Editing a nanobody against fibrillarin

The target is the rRNA 2'-O-methyltransferase fibrillarin from Thermogymnomonas acidicola.

Target sequence: MPVYGETFRRSGSRLMREWVARRSKLATAILKGFRGLPAGLGEMLYLGASTGTTVSHLSDIYPRSRIFAVEVALEPFSRLLRLAERRSNIYPVLDDASFPERYSFFLEAPDLIYQDISQRNQVQIFMWNADHFDSVREAIFILKATSINSREKPQRVLERAITEFEGSGWKVLNVIDLSPNARNNYLMHLRR

Starting nanobody, numbered sequentially rather than by an antibody scheme: DVQLVESGGGLVQAGGSLGLSCAASGTIGDIYREGWYRQAPGKQREMVATSFNGKILIYADSAKGRFTISRDNAKNTVYLQMNSLKPEDTAVYYCNYVIYEGYYNFEDYWGQGTQVTVSS

Modelled complex:
């Protein structure tokens, strides 16, 4: 029986037992010291859910929370939908995260935004959602530096993102480099 | 509780170097973020250098190539090595820690400041 090679059965967290870090950016961050998952929450707004790999683990951690998983692309959404059929706390939303007014009807008052999207304007998309959902005081933001600007060093893109967040009232509590599992990607822990 | 004490400030001629240190006293949790800020008279406080656990280092454009942030984990002390100093670097320098105190508690601590004066 492996102790930590394939599972974290003795890590003291069920979150760590079943995750494969190569397949989840959040799992990678937790292994690197991320501690920003609150003990409980009512609603989560998840932007860029794709096929639902990370959403499935969040569903396990927060079995009594509602996870609204927004995905714009039909192909990954079909897999997300099948996941949600088996997980009653996942609420799939086929829409564009750039237009929070289109899906805000489904939510009461989200506690946290988790964002993992590849669009060039990902910081602005976050700000539109944060402005629309003023109940959100915590966020987990996956910065995809190459998607923002492939001509600049990822470090420079990160520096500008930090400046934008802190100039807009968001404190950046931590930044974790997701390399090598997700090169040029950073998990940013935000609070306001 | 946690107290941060900056030291190493003083008067230095342009082109010179100065090393600042900031020691955390008391029982502290895990340092999540450490940094240096400065404030010149009549101006807003600005970031100079930020470190996320020694792994990601961010510098203001005015500091890049001249300033280096580092940390001694055993002493809970963060340093700012300042080289090629210019008169516009004259300011009060403050250290800042974001500390995880357990139970999802993150606290933001500031030092009292240390004066750095760079003469022409």

Every structure and binding effect here comes from computation, not measurement.

The first design makes the edit L57->N in the binder's CDR2, where L57 hydrogen-bonds through its backbone to target Q155. All told, the variant is predicted to bind about as well as the starting nanobody, which remains the reference, the best design so far and the base for the next edit. N57 makes the same bond, probably because a backbone contact depends little on the side chain.

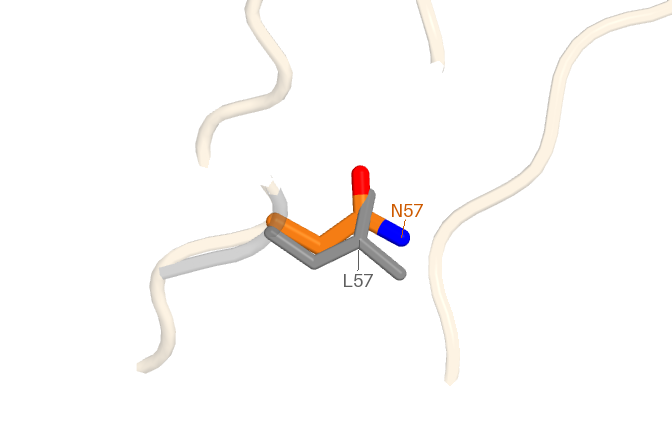
L57->N, with the old side chain in gray and the new one in orange; target residues are blue in close-ups, but none is near enough to appear here. Here and below, any dashes link polar atoms that lie close in one sampled model; only those that persist from model to model count as bonds in the text.

Next is F52->Q, also in CDR2, where the phenyl ring rests against target I162, V172, N174 and V175. If this edit is applied, binding is expected to fall sharply. The variant cannot be placed reliably on the target, so there are no new contacts to read. A flexible, polar amide is likely a poor substitute for a ring on this largely hydrophobic patch.

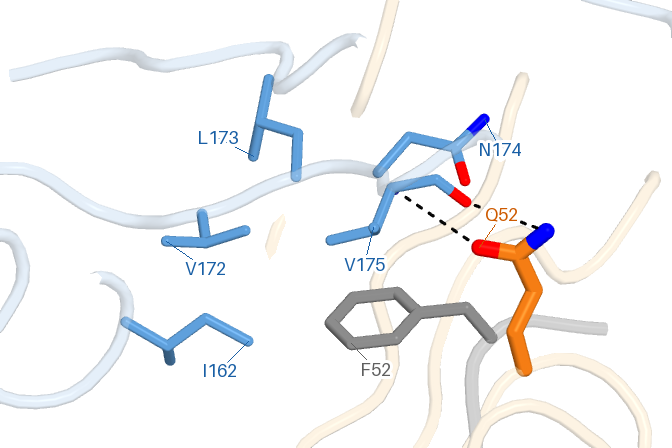
F52->Q beside target I162, V172, L173, N174 and V175.

In CDR3, Y100->P replaces a tyrosine that lies against target R35. The change is predicted to hurt binding. Proline still touches R35, and binder N53 gains a hydrogen bond to the backbone of target V175, so the contacts do not explain the loss. Proline's restricted backbone may suit the loop poorly.

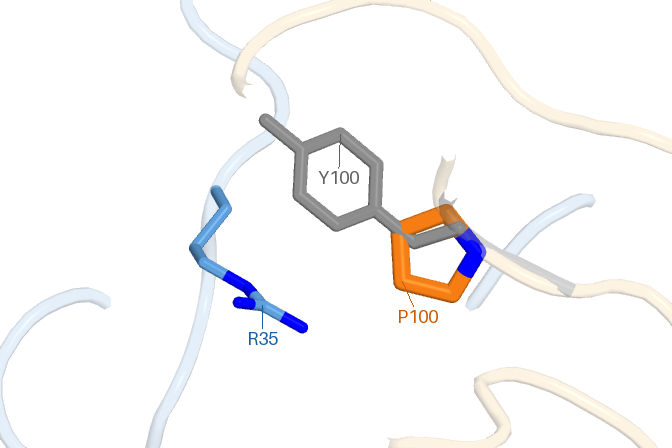
Y100->P with target R35.

The next design pairs R33->K with F52->Y. In CDR1, R33 forms a salt bridge with target E166 and a hydrogen bond to the backbone of target V172, while F52 covers the hydrophobic patch nearby. The prediction for the pair: a probable large impairment. No dependable binding arrangement emerges. Lysine keeps the charge but lacks arginine's broad hydrogen-bonding group, and tyrosine adds a hydroxyl that may not fit. Either edit, or both, could be responsible.

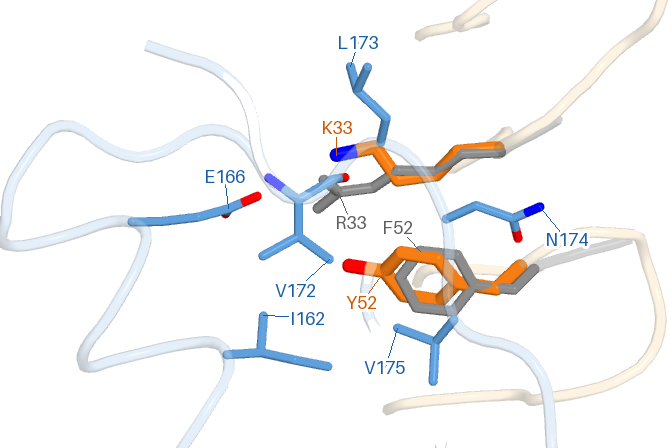
R33->K and F52->Y laid onto the reference's pose, with target I162, E166 and V172 through V175.

R33->Q edits the arginine alone, putting a neutral side chain in place of the one that reaches target E166 and V172. All told, this variant is predicted to bind far more weakly. The nanobody sits differently on the target, and Q33 only grazes target R35. This suggests that the arginine's salt bridge and hydrogen bond help hold the whole binder in position.

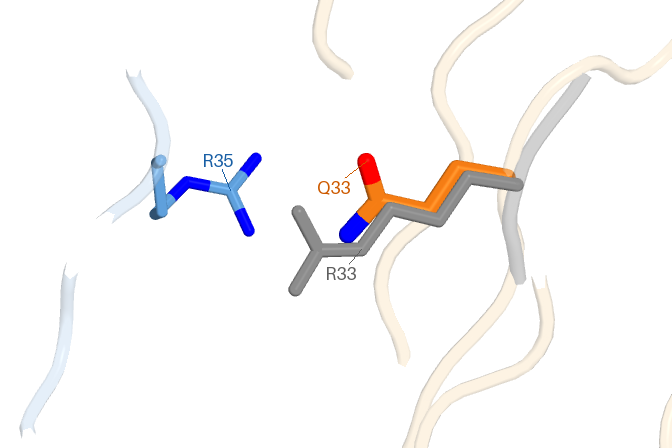
R33->Q near target R35, with the reference binder laid onto the variant's pose.

Another design combines F52->I with F106->Q. F52 sits on the patch around target V172, and F106, in CDR3, leans on target L173, H189 and R191. If both edits are applied, predicted binding drops steeply. The modelled complex is too uncertain to interpret. Losing both aromatic rings plausibly costs a good deal of packing, but the blame cannot be divided between them.

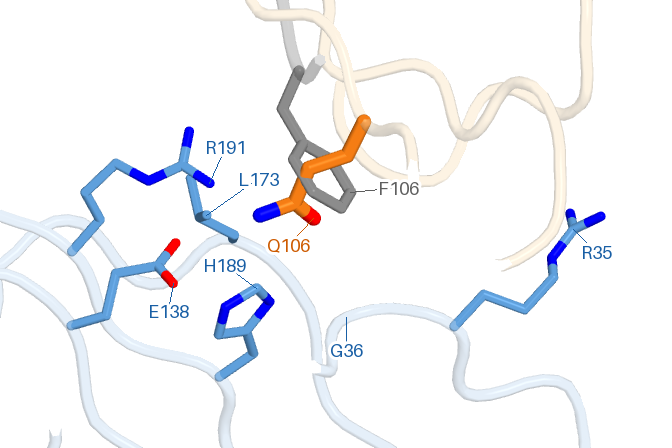
F106->Q with target R35, G36, E138, L173, H189 and R191.

F52->V puts a small hydrophobic residue where the ring meets target I162, V172, N174 and V175. The change hurts computed binding, so the starting nanobody is still the reference. Valine reaches only target V172 and L173. Neighboring contacts shift too: binder I58 picks up target E166, while binder I56 loses target Y186 and binder L57 loses its bond to target Q155. Being hydrophobic is apparently not enough at position 52, where size and shape also seem to count.

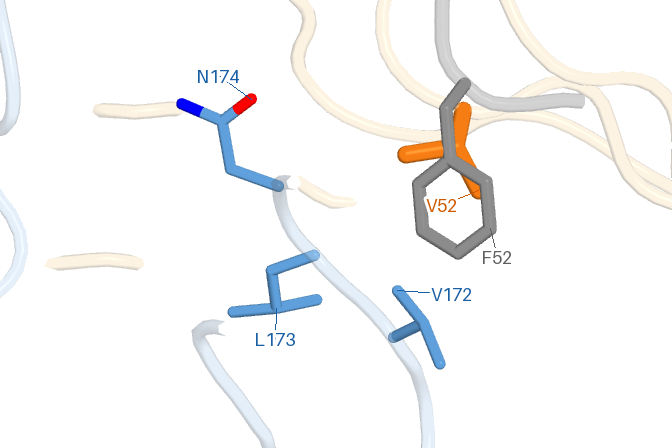
F52->V with target V172, L173 and N174, the reference binder laid onto the variant's pose.

Further along CDR2, I56->V shortens a side chain that touches target V175, I176, D177 and Y186. The predicted effect on binding: a probable wash, so I56 stays. Of those partners, valine keeps only V175, while binder Y32 gains packing and a hydrogen bond with target H189. The gains may offset the losses, or the extra reach of isoleucine may be worth little.

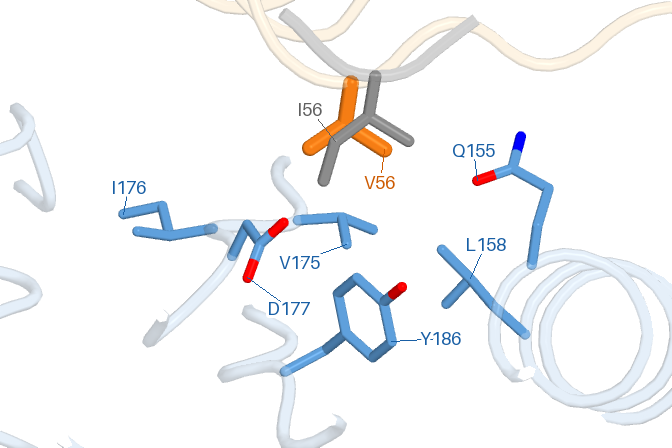
I56->V among target Q155, L158, V175, I176, D177 and Y186.

The next design makes D30->R in CDR1 and Y100->D in CDR3. Both old residues meet target R35, D30 through a salt bridge and Y100 through packing. All told, the variant is predicted to bind more strongly, and it becomes the reference, carrying both edits forward.

D100 now supplies the salt bridge to R35. R30 rests against target G33 and hydrogen-bonds to its backbone, although this puts a positive charge near R35. Elsewhere, binder N53 gains a bond to the backbone of target V175, and binder F106 loses its packing against target L173 and R191. The acidic partner for R35 may be better placed in CDR3, leaving position 30 free for another contact, but neither edit is tested alone.

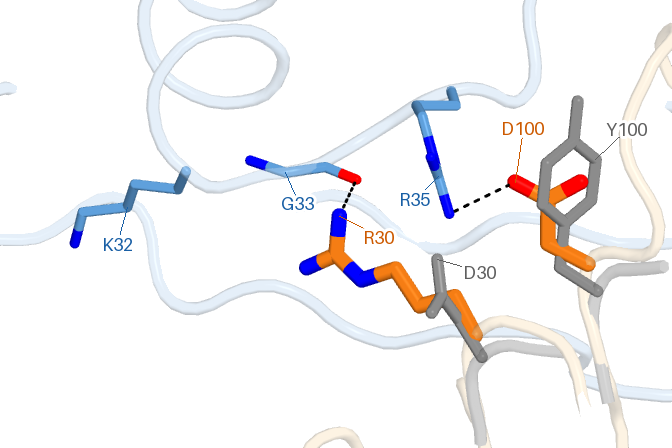
D30->R and Y100->D with target K32, G33 and R35.

Back in CDR2, I58->S changes a residue that lies along a target helix, against L158, E159 and I162. If it is applied to the new reference, binding is expected to go down. Serine only brushes E159 and I162 and no longer reaches L158. It is probably too small and polar to cover this face of the helix.

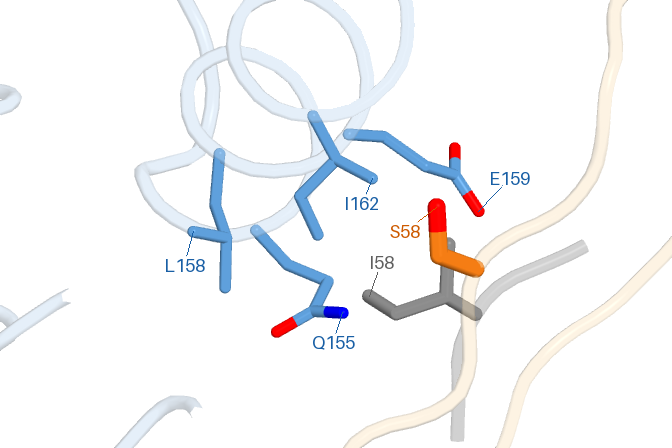
I58->S facing target Q155, L158, E159 and I162.

I58->V replaces the same isoleucine, on target L158, E159 and I162, with a side chain one carbon smaller. The change is predicted to help binding, and V58 joins the reference. Valine keeps those helix contacts, and the backbone of binder Y59 gains a hydrogen bond to target E159. A likely explanation is that valine preserves the hydrophobic packing while letting the neighboring backbone settle against the helix.

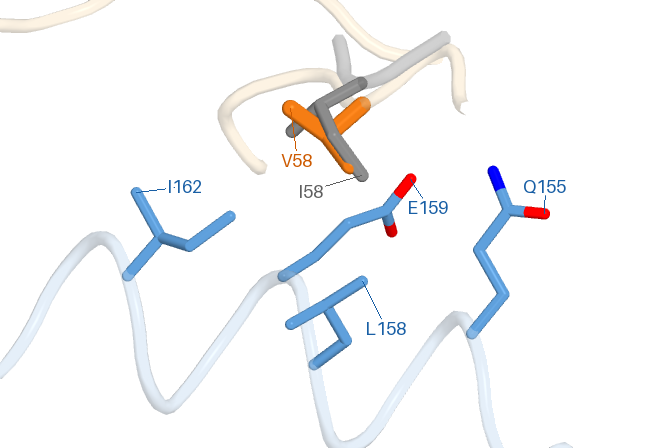
I58->V facing target Q155, L158, E159 and I162.

L57->N now returns beside V58, at the residue whose backbone bonds to target Q155. The computed verdict: probably no real difference, and the reference stands. N57 keeps that bond, again suggesting that the backbone does the work here. Binder R30 loses its hydrogen bond to target G33 with no evident cost.

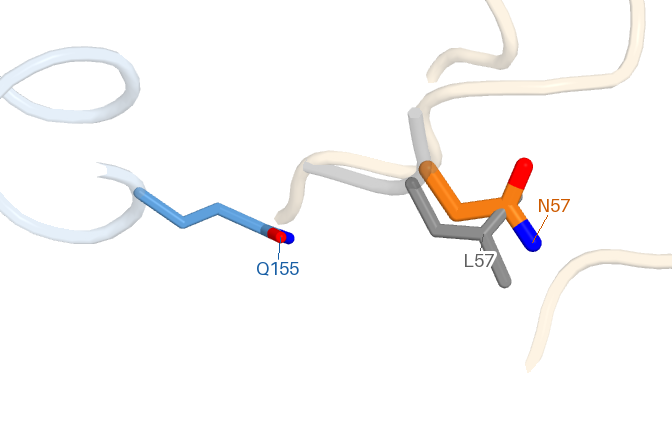
L57->N with target Q155.

R33->F puts an aromatic ring in CDR1. In the reference, the arginine bridges to target E166, bonds to the backbone of target V172, and lies against target K171 despite their like charges. All told, the variant is predicted to bind much more weakly. It has no trustworthy placement on the target. Phenylalanine offers neither a charge nor a side-chain hydrogen-bond donor, which supports the idea that this site relies on arginine's polar contacts.

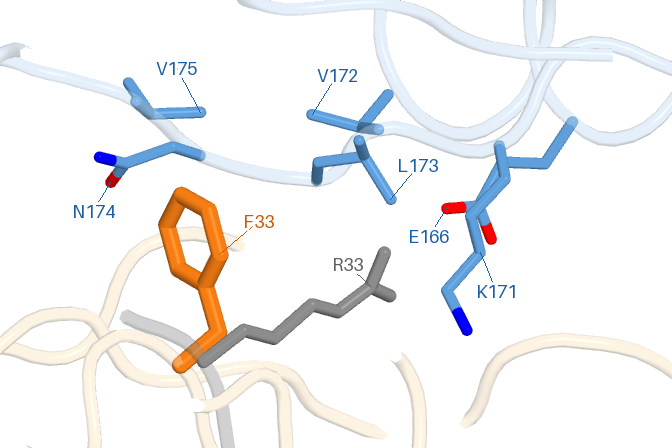
R33->F laid onto the reference's pose, with target E166 and K171 through V175.

Next door, Y32->I replaces a tyrosine that, in the reference, hydrogen-bonds to the backbones of target G33 and R35 and touches target N174. If this edit is applied, predicted binding goes up, so I32 enters the reference. Isoleucine keeps the N174 contact and gives up the hydrogen bonds, while binder R30 now packs against target R35. These contacts do not clearly account for the gain. Perhaps the smaller residue lets CDR1 fit better, and the tyrosine's bonds were worth little more than bonds to water.

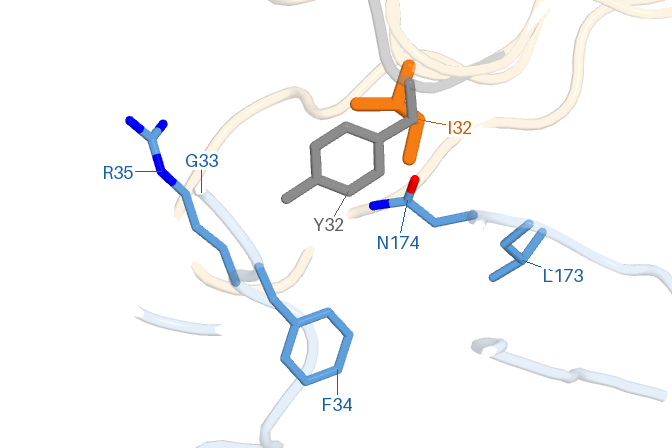
Y32->I with target G33, F34, R35, L173 and N174.

L57->N is then tried on this reference, where L57 still makes its backbone bond to target Q155. The change is predicted to be about neutral for binding, and leucine stays. The bond persists, and binder K64 gains a contact with target R156. Leucine and asparagine seem interchangeable here in every background tried.

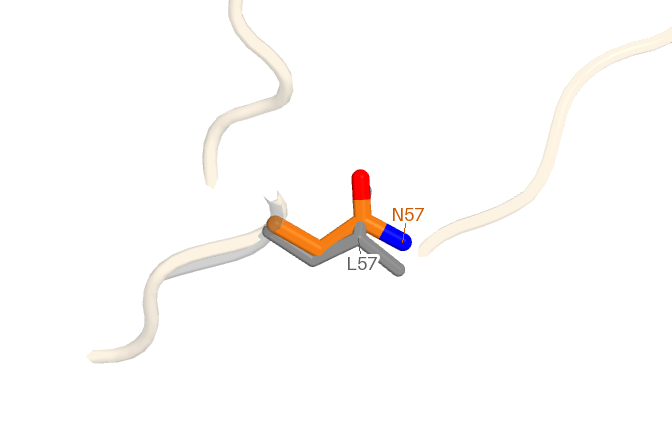
L57->N, with no target residue close enough to be drawn.

Another design pairs L57->G with V58->L. L57 has its backbone bond to target Q155, and V58 nestles against target L158, E159 and I162. The prediction for these edits: a probable impairment, so neither is kept.

G57 retains the bond, but L58 touches target Q155 and E159, leaving the hydrophobic L158 and I162. Binder Y37 also loses a hydrogen bond to target E166, although CDR3 gains some packing. Leucine branches further from the backbone than valine or isoleucine and may fit the helix less well, while glycine may loosen CDR2. This design cannot separate the two effects.

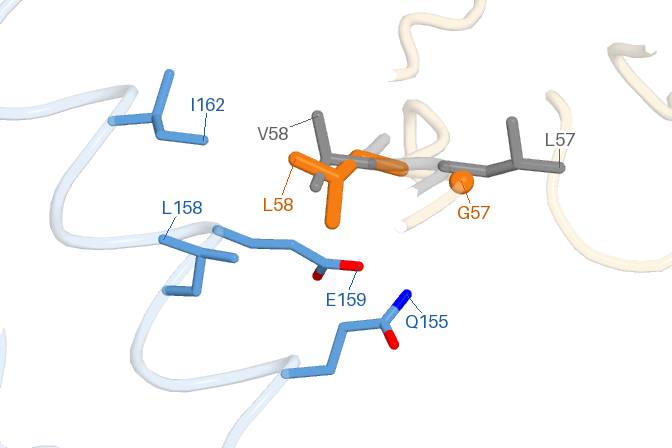
L57->G and V58->L with target Q155, L158, E159 and I162.

The best design overall carries D30->R, Y32->I, I58->V and Y100->D. Its interface is modelled with confidence, and it is predicted to bind far better than the starting nanobody.

Final sequence: DVQLVESGGGLVQAGGSLGLSCAASGTIGRIIREGWYRQAPGKQREMVATSFNGKILVYADSAKGRFTISRDNAKNTVYLQMNSLKPEDTAVYYCNYVIDEGYYNFEDYWGQGTQVTVSS

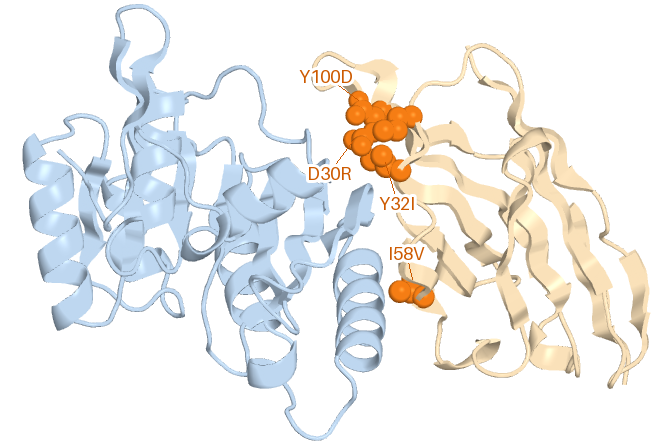
The whole final complex, with the target in pale blue, the binder in pale orange, and the side chains that differ from the start as orange spheres.

The predictions favor a binder anchored on the target's strand around V172 and the helix beside it, with binder R33 and F52 as the clearest supports. Position 33 wants arginine, which reaches both target E166 and the backbone of V172. Position 52 wants phenylalanine, whose ring spans from target I162 to the strand. At binder position 58, a compact hydrophobic side chain branched near the backbone suits target L158 and I162, with valine ahead of isoleucine.

Around that core, the predictions favor binder D100 as the partner for target R35, together with binder R30 reaching target G33, and isoleucine over tyrosine at position 32. The final model also pairs binder D61, K64 and D108 with target R156, E159 and K171, respectively, though no edit tests these salt bridges. There is some freedom in CDR2, where position 56 accepts valine and position 57 accepts asparagine.

Predicted binding argues against glutamine or phenylalanine at binder position 33, glutamine or valine at 52, serine at 58 and proline at 100. It also argues against the pairs F52->I with F106->Q, L57->G with V58->L, and even the conservative-looking R33->K with F52->Y.